Mutating an antibody Fv against a DUF2190 family protein

Target, a DUF2190 family protein or possibly one domain of it: MNNTHIVNPCGKAEFAAANAAYTNVAASAGTWNKGPDAVLVWATTNAYIEVGDSPTATSASTPIPANTIVLFKVPPGVTDTWSVSAIQIAANGTVYAKPINQG

Starting Fv, with the heavy chain (HC) and light chain (LC) each numbered sequentially: VH: QVQLQESGPGLVKPSETLSLTCTVSGYSISKKNWWGWIRQPPGKGLEWIGSINHKGKTLYNPSLKTRVTISVDTSKNQFSLKLSSVTAADTAVYYCARALEPDPDTMRDHPHDFGIWGQGTMVTVSS VL: QSALTQPPSASGSPGQSVTISCTGTSSDLSEDSTVSWYQQHPGKAPKLMIYEDSERPSGVPDRFSGSKSGNTASLTVSGLQAEDEADYYCSSPLNPDTLVFGGGTKLTVL

The predicted pose of the binder on its target:
């Protein structure tokens, strides 16, 4: 089965990938200007993820499984900078994020 | 200088709603941060009630969740606590507090580390 | 009963070091959790002394130190002074964002 997700990574240096280490204390990856419409996210452990303006991930945020790329939409209301926040579900880890354009 | 001041009735009747307001001076409540309510019954330890952030997102102690509402009013630079259906067990000193401010150069927020506290207000539940 | 257990009291003489423990189950405190410590004098609001196991906020003297090993966190007060006589509380967010305080430890300076 071909499940290839072709993405358009934002090539400008200002949209470089970012990462952050999270514990039971939330961590934010990246500080990006508006422009990209989506972001690739994966984490080394199961984690709750929140994307937006000044996000803080909590147990009410979107859970993702470990080592799995998940595509998040950048919320359309961002007028300044945005980030990806992560907090552990059960174990410390690192979140990785890369802005992209889906078109 | 940042200051927090609790206000509200010191006496509440059983089964009614306890209502407190925290007035923040020297810092804008609309900046990225978390604000908490913590209580301490006389002679006893600290109990976290709940927290709210600058966008209105809330976290509540599960043991109180069905009775608690925390809200923020950015126009008044205030946040508030309502605790419904009170009993004598809700008699305590109630503190409002501000979490450690996020460092713009660090990757970590500290939403449960309260660095600035109000002086506390005693609320007694009595008939 | 708190998920974080502290001894109810501790004591030491001026100039000595005292360590206060904070113990949880392995699911409540581990290498994957963080612990904070608060000092509270009678009639006063708590003051944050340590966060993230060992970090001191600005203005907290370095004679206050924190550590964590296994499911036990420790606050050490070295060079005890009379003003260190207070109640001390540990705290940690569990599950992962329900904040819990330990039962508290009354520190007496003899």
């Amino acid at each position: 089965m071909n499940n290839t997700h072709i993405v358009n990574p934002c090539g400008k240096a200002e949209f470089a990938a970012a990462n952050a280490a999270y514990t039971n204390v939330a961590a934010s990856a990246g500080t990006w200007n508006k422009g990209p419409d989506a972001v690739l996210v994966w984490a080394t452990t199961n984690a709750y993820i929140e994307v937006g303006d000044s996000p803080t991930a909590t147990s009410a945020s979107t859970p993702i499984p470990a080592n799995t790329i998940v595509l998040f939409k950048v919320p359309p209301g961002v007028t300044d900078t945005w980030s990806v926040s992560a907090i552990q579900i059960a174990a410390n880890g690192t979140v990785y994020a890369k802005p992209i354009n889906q078109g | 200088q940042v200051q927090l001041q609790e206000s509200g009735p010191g006496l509440v009747k059983p089964s009614e709603t306890l209502s407190l307001t925290c007035t923040v001076s020297g810092y804008s409540i609309s900046k990225k941060n978390w604000w908490g309510w913590i209580r301490q019954p006389p002679g006893k330890g600290l109990e976290w009630i709940g927290s709210i952030n600058h966008k209105g997102k809330t976290l509540y102690n599960p043991s109180l969740k069905t009775r608690v509402t925390i809200s923020v009013d950015t126009s008044k630079n205030q946040f508030s606590l309502k605790l419904s259906s009170v009993t004598a067990a809700d008699t305590a000193v109630y503190y409002c507090a501000r979490a450690l401010e996020p460092d713009p150069d660090t990757m970590r927020d500290h939403p449960h580390d309260f660095g600035i506290w109000g002086q506390g207000t005693m609320v007694t539940v009595s008939s | 009963q708190s998920a974080l257990t502290q001894p109810p009291s501790a004591s030491g003489s001026p100039g000595q070091s005292v360590t206060i423990s904070c113990t949880g189950t392995s699911s409540d405190l581990s290498e994957d959790s963080t612990v904070s410590w608060y000092q509270q004098h009678p009639g006063k609001a708590p003051k944050l002394m340590i966060y993230e196991d060992s970090e001191r906020p600005s203005g907290v003297p370095d004679r206050f130190s924190g550590s964590k090993s296994g499911n036990t966190a420790s606050l050490t007060v070295s060079g005890l002074q009379a003003e260190d006589e207070a109640d001390y509380y540990c705290s940690s967010p569990l599950n992962p964002d329900t904040l819990v305080f330990g039962g508290g430890t009354k520190l007496t300076v003899l």

Nothing here is measured at the bench; every structure and every effect on binding is a computed prediction.

Trial 1 enters LC Asp32→Glu, and the predicted effect is unfavorable for binding. In CDR-L1, the aspartate packs against the target's Ala91 and Asn92 and hydrogen-bonds to both the side chain and backbone of Asn92, while its own backbone bonds to target Gln88. The glutamate variant cannot be placed reliably on the target. Since the charge is unchanged, the likely problem is the extra methylene, which would push the polar group past its partners. The starting design remains the incumbent.

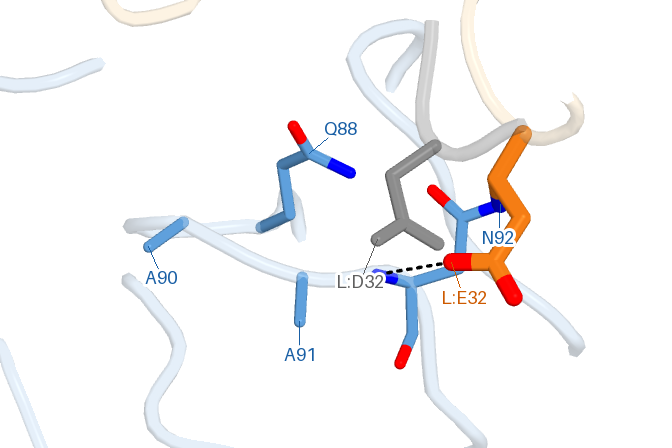
LC Asp32→Glu beside target Gln88, Ala90, Ala91 and Asn92, with the old side chain in gray, the new one in orange and the target's residues in blue. Throughout, dashed lines are the polar contacts of just the one model drawn; the text goes by what most predictions agree on, which may be fewer bonds.

Trial 2 is LC Pro96→Tyr. Should it be made, recognition of the target is expected to deteriorate sharply. This CDR-L3 proline nestles against the target's Asn24, Tyr48, Ile87 and Gln88. With tyrosine, no dependable binding arrangement emerges. A site that encloses a compact side chain this closely probably has no room for a phenol ring. Proline stays.

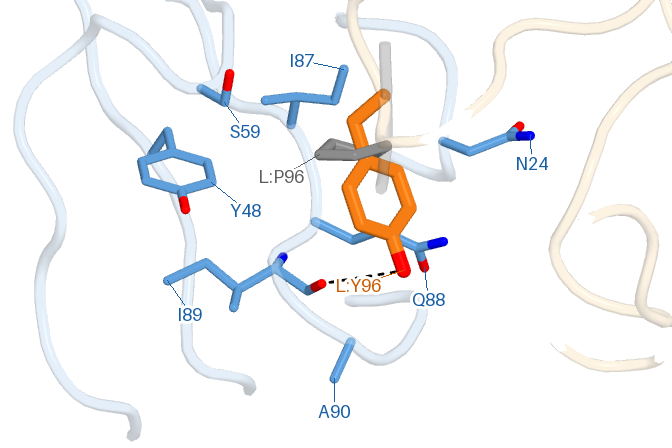
LC Pro96→Tyr among target residues including Asn24, Tyr48, Ile87 and Gln88.

Trial 3 is LC Asp97→Asn. If it goes ahead, the incumbent is predicted to be the better binder. The CDR-L3 aspartate hydrogen-bonds to the side chain and backbone of target Ser59, whereas the variant's position on the target is uncertain. Asparagine has nearly the same shape but trades a charged oxygen for a hydrogen-bond donor, so the result suggests that this serine is best met by a strong acceptor. Aspartate is kept.

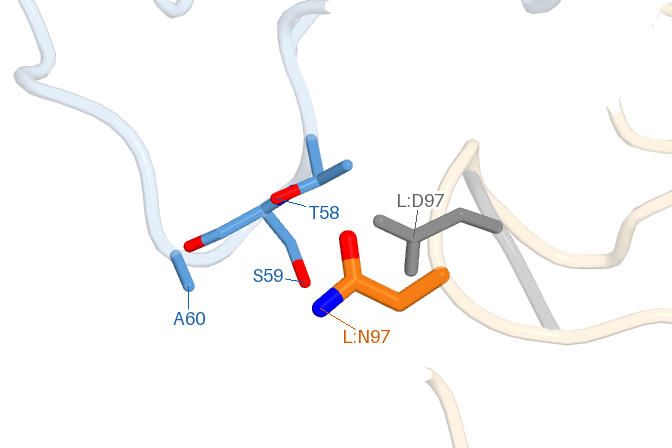
LC Asp97→Asn near target Thr58, Ser59 and Ala60, with the variant laid onto the earlier design's pose.

In trial 4, LC Thr34→His yields a binder modelled to grip the target about as firmly as the incumbent. The CDR-L1 threonine rests on the target's Thr23 and Val25 and bonds to Asn24 through both side chain and backbone. Histidine keeps the packing and the backbone bond, but its side chain bonds to Thr23 instead. Nearby, LC Glu31 loses its backbone bond to target Asn92, and LC Asp32 comes away from target Ala91. The gain and losses may roughly cancel, and the mutation is not adopted.

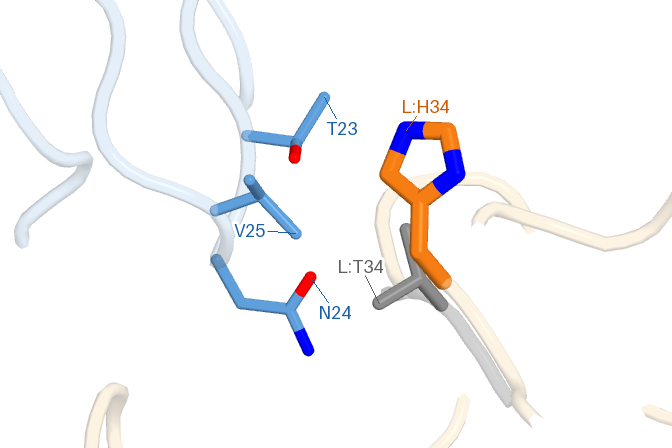
LC Thr34→His beside target Thr23, Asn24 and Val25.

Trial 5 is LC Pro93→Leu, and the computed call is worse. This CDR-L3 proline lies against target Asn24 and makes a backbone hydrogen bond to it. The leucine variant gives no trustworthy complex. Proline's ring restricts the backbone and may hold it ready for that bond, a job the larger, more flexible leucine would do less well. The incumbent is unchanged.

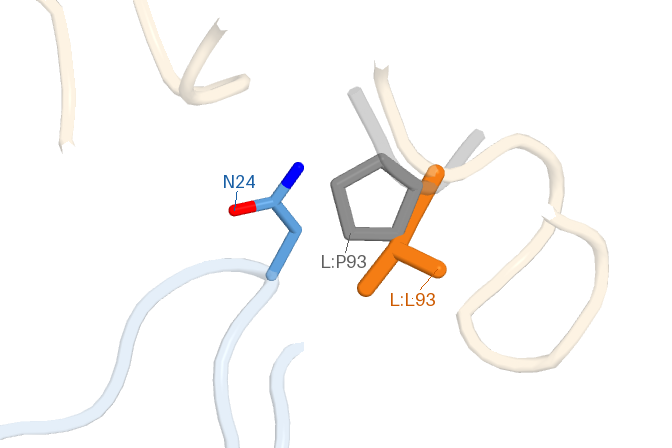
LC Pro93→Leu next to target Asn24.

In trial 6, HC Arg108→Leu is predicted to reduce affinity relative to the incumbent. The arginine reaches from CDR-H3 to hydrogen-bond with the backbone of target Ala21. Leucine is shorter and has no side-chain donor, and the variant's placement is unresolved. The natural inference is that an exposed backbone carbonyl here rewards a long, polar side chain. Arginine stays.

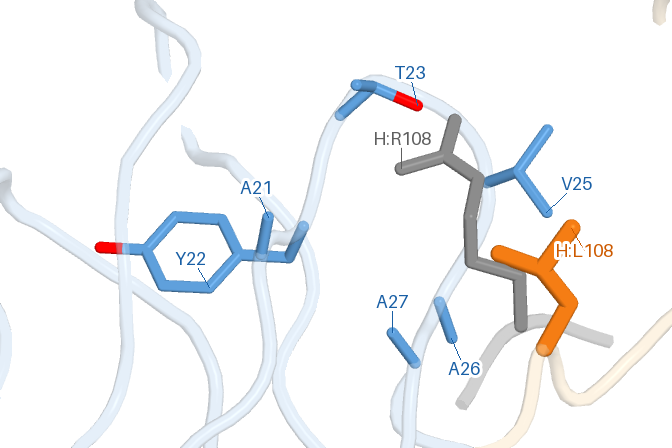
HC Arg108→Leu near target residues including Ala21, Val25 and Ala27.

Trial 7 enters HC Leu59→Tyr, with a predicted effect that is strongly unfavorable for binding. The leucine, in CDR-H2, packs against target Thr58. No convincing complex is found with tyrosine. Its long, rigid ring may crowd this target loop where a branched aliphatic side chain fits, although there is no reliable structure to confirm a clash. The mutation is dropped.

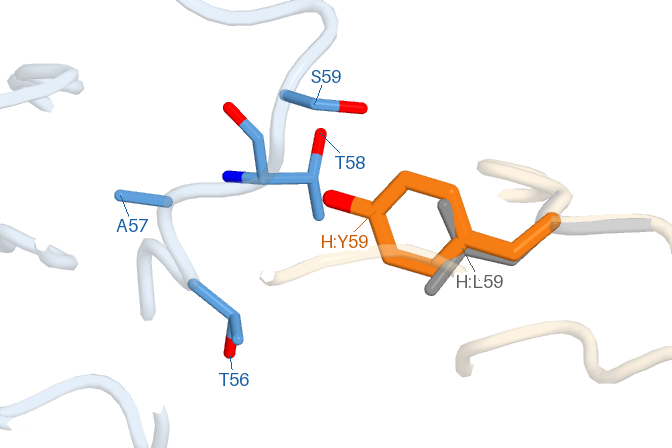
HC Leu59→Tyr near target Thr56, Ala57, Thr58 and Ser59, with the variant laid onto the earlier design's pose.

Trial 8 combines HC Asp109→Asn and LC Pro96→Val. Should both be made, recognition of the target is expected to improve. In CDR-H3, asparagine preserves the aspartate's backbone-to-backbone bond with target Ala26 and its hydrogen bond to target Thr56. Valine, compact like the proline it replaces, still touches the target's Asn24 and Ile87 but no longer Tyr48 or Gln88. Elsewhere, HC Lys32 gains a hydrogen bond to target Ser54, and HC Trp34 gains one to target Thr56. The heavy chain may be settling better against that loop, but this trial cannot assign the credit to either mutation. The double mutant becomes the incumbent.

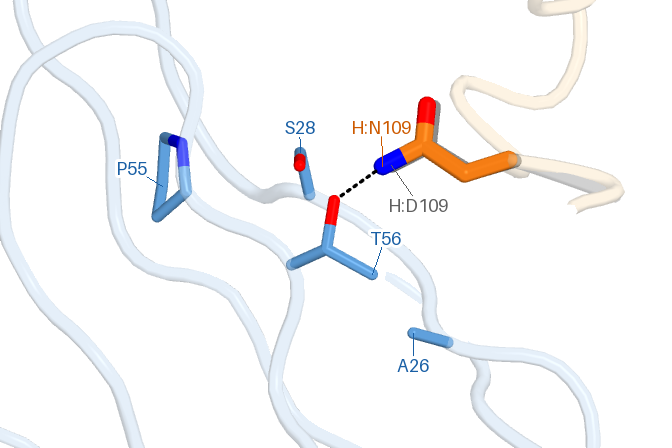
HC Asp109→Asn with target Ala26, Ser28, Pro55 and Thr56.

Trial 9 is LC Asn95→Ser. If it goes ahead, the incumbent is predicted to be by far the better binder. This CDR-L3 asparagine has no steady contact with the target, yet the serine variant has no well-defined position on it. The contacts do not explain the result. One possibility is that asparagine supports the loop shape that presents LC Pro93, Val96 and Asp97. It is retained.

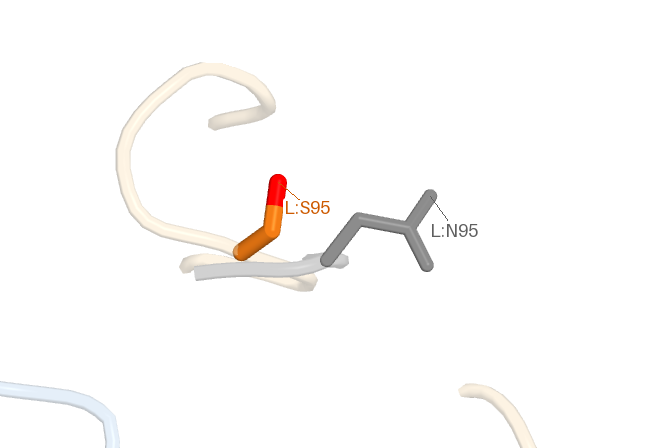
LC Asn95→Ser, with the variant laid onto the earlier design's pose and no target residue close enough to be drawn.

In trial 10, LC Thr34→Val yields a binder modelled to grip the target more firmly than the incumbent. Threonine at this stage packs on target Val25 and bonds to target Asn24 through side chain and backbone. Valine gives up the side-chain bond, keeps the backbone one and packs on target Thr23 instead. Histidine also lost the side-chain bond without a net predicted penalty, so that bond looks dispensable. A methyl in place of the hydroxyl may be easier to bury against this loop. Valine is carried forward.

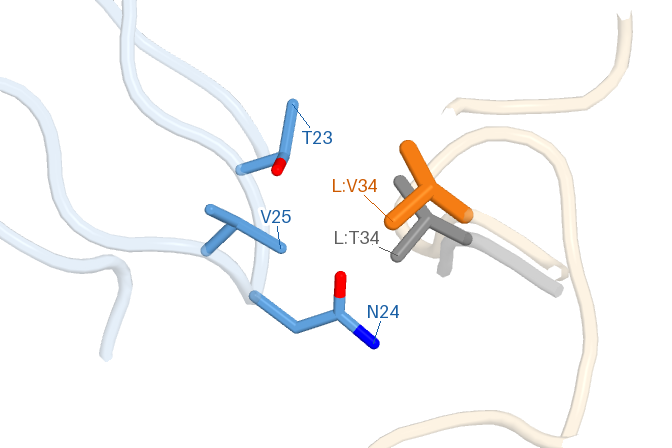
LC Thr34→Val beside target Thr23, Asn24 and Val25.

Trial 11 is LC Asp32→Ser, and the computed call is worse. Serine still packs against the target's Ala91 and Asn92, and its side chain bonds to target Gln88 in place of the former backbone bond. However, aspartate's hydrogen bonds to Asn92 disappear, as does the backbone bond from LC Glu31 to the same residue. Serine seems too short where glutamate seemed too long, which points to a preferred reach. The incumbent stands.

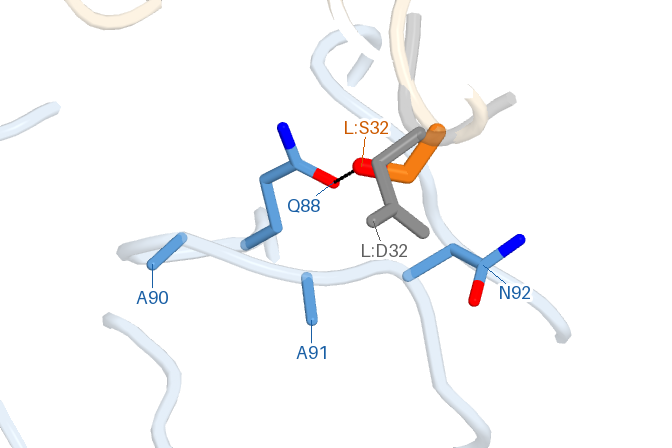
LC Asp32→Ser beside target Gln88, Ala90, Ala91 and Asn92.

In trial 12, LC Asp32→Asn is predicted to enhance affinity relative to the incumbent. Asparagine retains the backbone bond to target Gln88, the packing on target Ala91 and Asn92, and the bond to the Asn92 backbone. Only the bond to the Asn92 side chain is lost. The contacts alone do not account for the gain, but a neutral amide offers the same reach as aspartate and probably costs less to remove from water. This variant is the new incumbent.

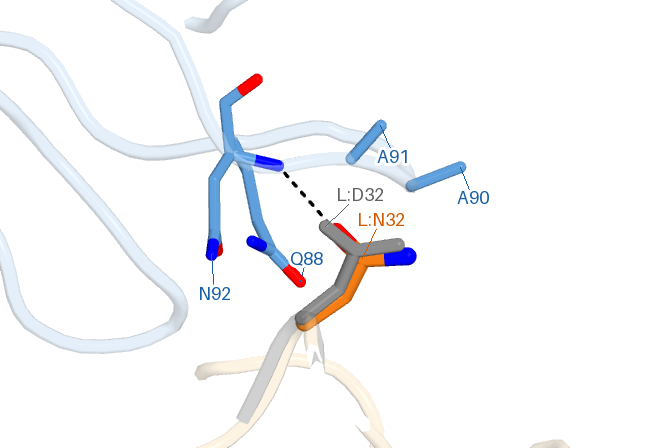
LC Asp32→Asn beside target Gln88, Ala90, Ala91 and Asn92.

Trial 13 enters HC Lys55→Gln together with LC Asn32→Asp, and the predicted effect is unfavorable for binding. The CDR-H2 lysine only grazes the target's Asp53 and Ser54, whereas glutamine hydrogen-bonds to the Asp53 backbone. The restored aspartate recovers its bond to the side chain of target Asn92. Added hydrogen bonds therefore do not guarantee a better prediction. The reversion undoes the change favored in trial 12 and could explain the decline, leaving glutamine's own effect unknown. Neither mutation is kept.

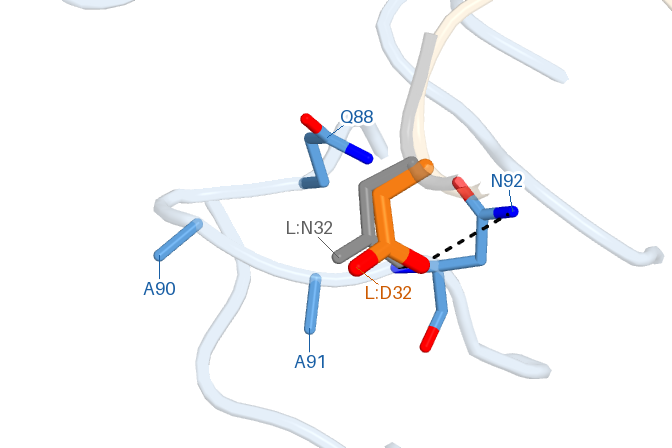
LC Asn32→Asp beside target Gln88, Ala90, Ala91 and Asn92.

Trial 14 pairs HC Pro104→Asp with LC Val96→Pro. Should both be made, recognition of the target is expected to deteriorate. HC position 104, in CDR-H3, makes no lasting target contact with either side chain. LC Val96 now touches the target's Asn24, Ile87 and Gln88, and proline adds Tyr48 to these, so lost contacts at the mutated sites are not the explanation. Removing the HC proline might loosen CDR-H3, or valine might suit the LC site better; the trial cannot separate the two. The incumbent is retained.

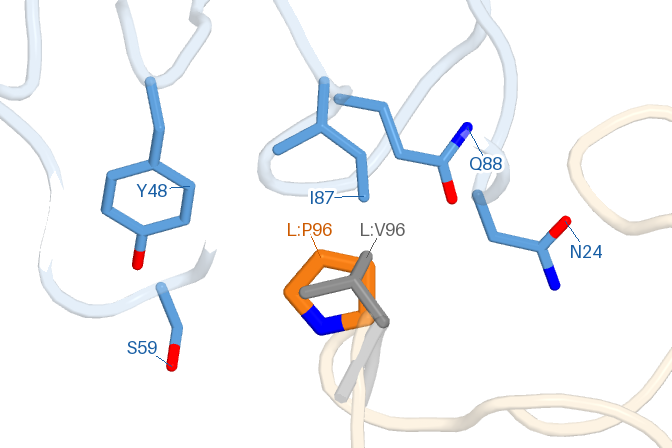
LC Val96→Pro among target Asn24, Tyr48, Ser59, Ile87 and Gln88.

Trial 15 is HC Asn109→Asp. If it goes ahead, the incumbent is predicted to remain the better binder. Aspartate keeps the backbone pairing with target Ala26 and the hydrogen bond to target Thr56, and even adds packing on Thr56, while HC Met107 gains packing on target Ser28. The contacts thus give no reason for the decline, though burying a charge may be costly here. Made alone, this reversion supports a contribution from asparagine in trial 8. Asparagine stays.

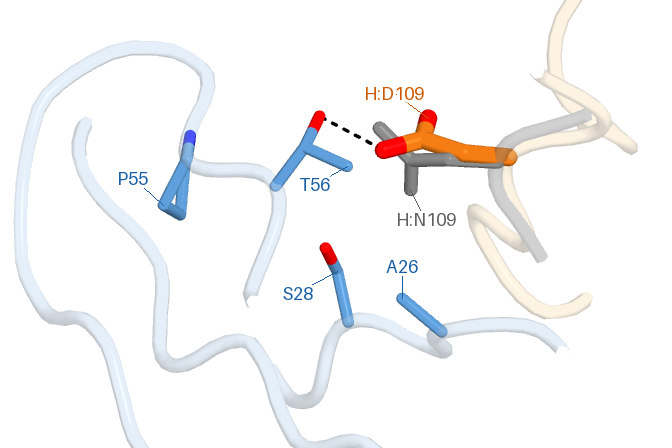
HC Asn109→Asp with target Ala26, Ser28, Pro55 and Thr56.

The best design overall is the one from trial 12, carrying HC Asp109→Asn and LC Asp32→Asn, Thr34→Val and Pro96→Val. It is predicted to bind far better than the starting design, with moderate confidence in the modelled interface.

Final sequence: VH: QVQLQESGPGLVKPSETLSLTCTVSGYSISKKNWWGWIRQPPGKGLEWIGSINHKGKTLYNPSLKTRVTISVDTSKNQFSLKLSSVTAADTAVYYCARALEPDPDTMRNHPHDFGIWGQGTMVTVSS VL: QSALTQPPSASGSPGQSVTISCTGTSSDLSENSVVSWYQQHPGKAPKLMIYEDSERPSGVPDRFSGSKSGNTASLTVSGLQAEDEADYYCSSPLNVDTLVFGGGTKLTVL

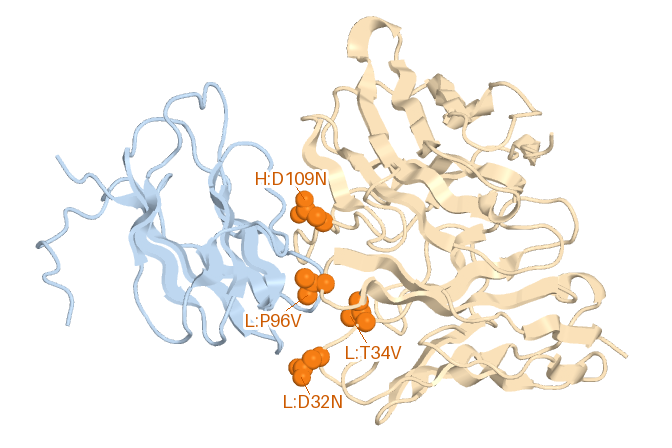
The whole final complex, with the target in pale blue, the binder in pale orange and the side chains that differ from the start as orange spheres.

Along the target's stretch from Ala21 to Ser28, the predictions favor backbone hydrogen bonding from HC Met107, HC Asn109, LC Val34 and LC Pro93. They prefer a long donor at HC 108, a neutral amide at HC 109, a small nonpolar side chain at LC 34 and proline at LC 93. Near target Ile87 and Gln88, they favor a compact residue at LC 96, although valine's advantage over proline is never isolated. At target Ala91 and Asn92, they favor asparagine's length and neutrality at LC 32.

From target Glu50 to Ser59, the modelled interface uses a salt bridge from HC Lys57 to Glu50 and contacts from HC Lys32 and Trp34, none of them tested by mutation. Leucine is preferred at HC 59 against target Thr58, and aspartate at LC 97 against target Ser59, so removing charge is not a general rule. The predictions argue against tyrosine at LC 96 or HC 59, against lengthening or shortening the side chain at LC 32, and against treating LC Asn95 as expendable because it lies away from the target.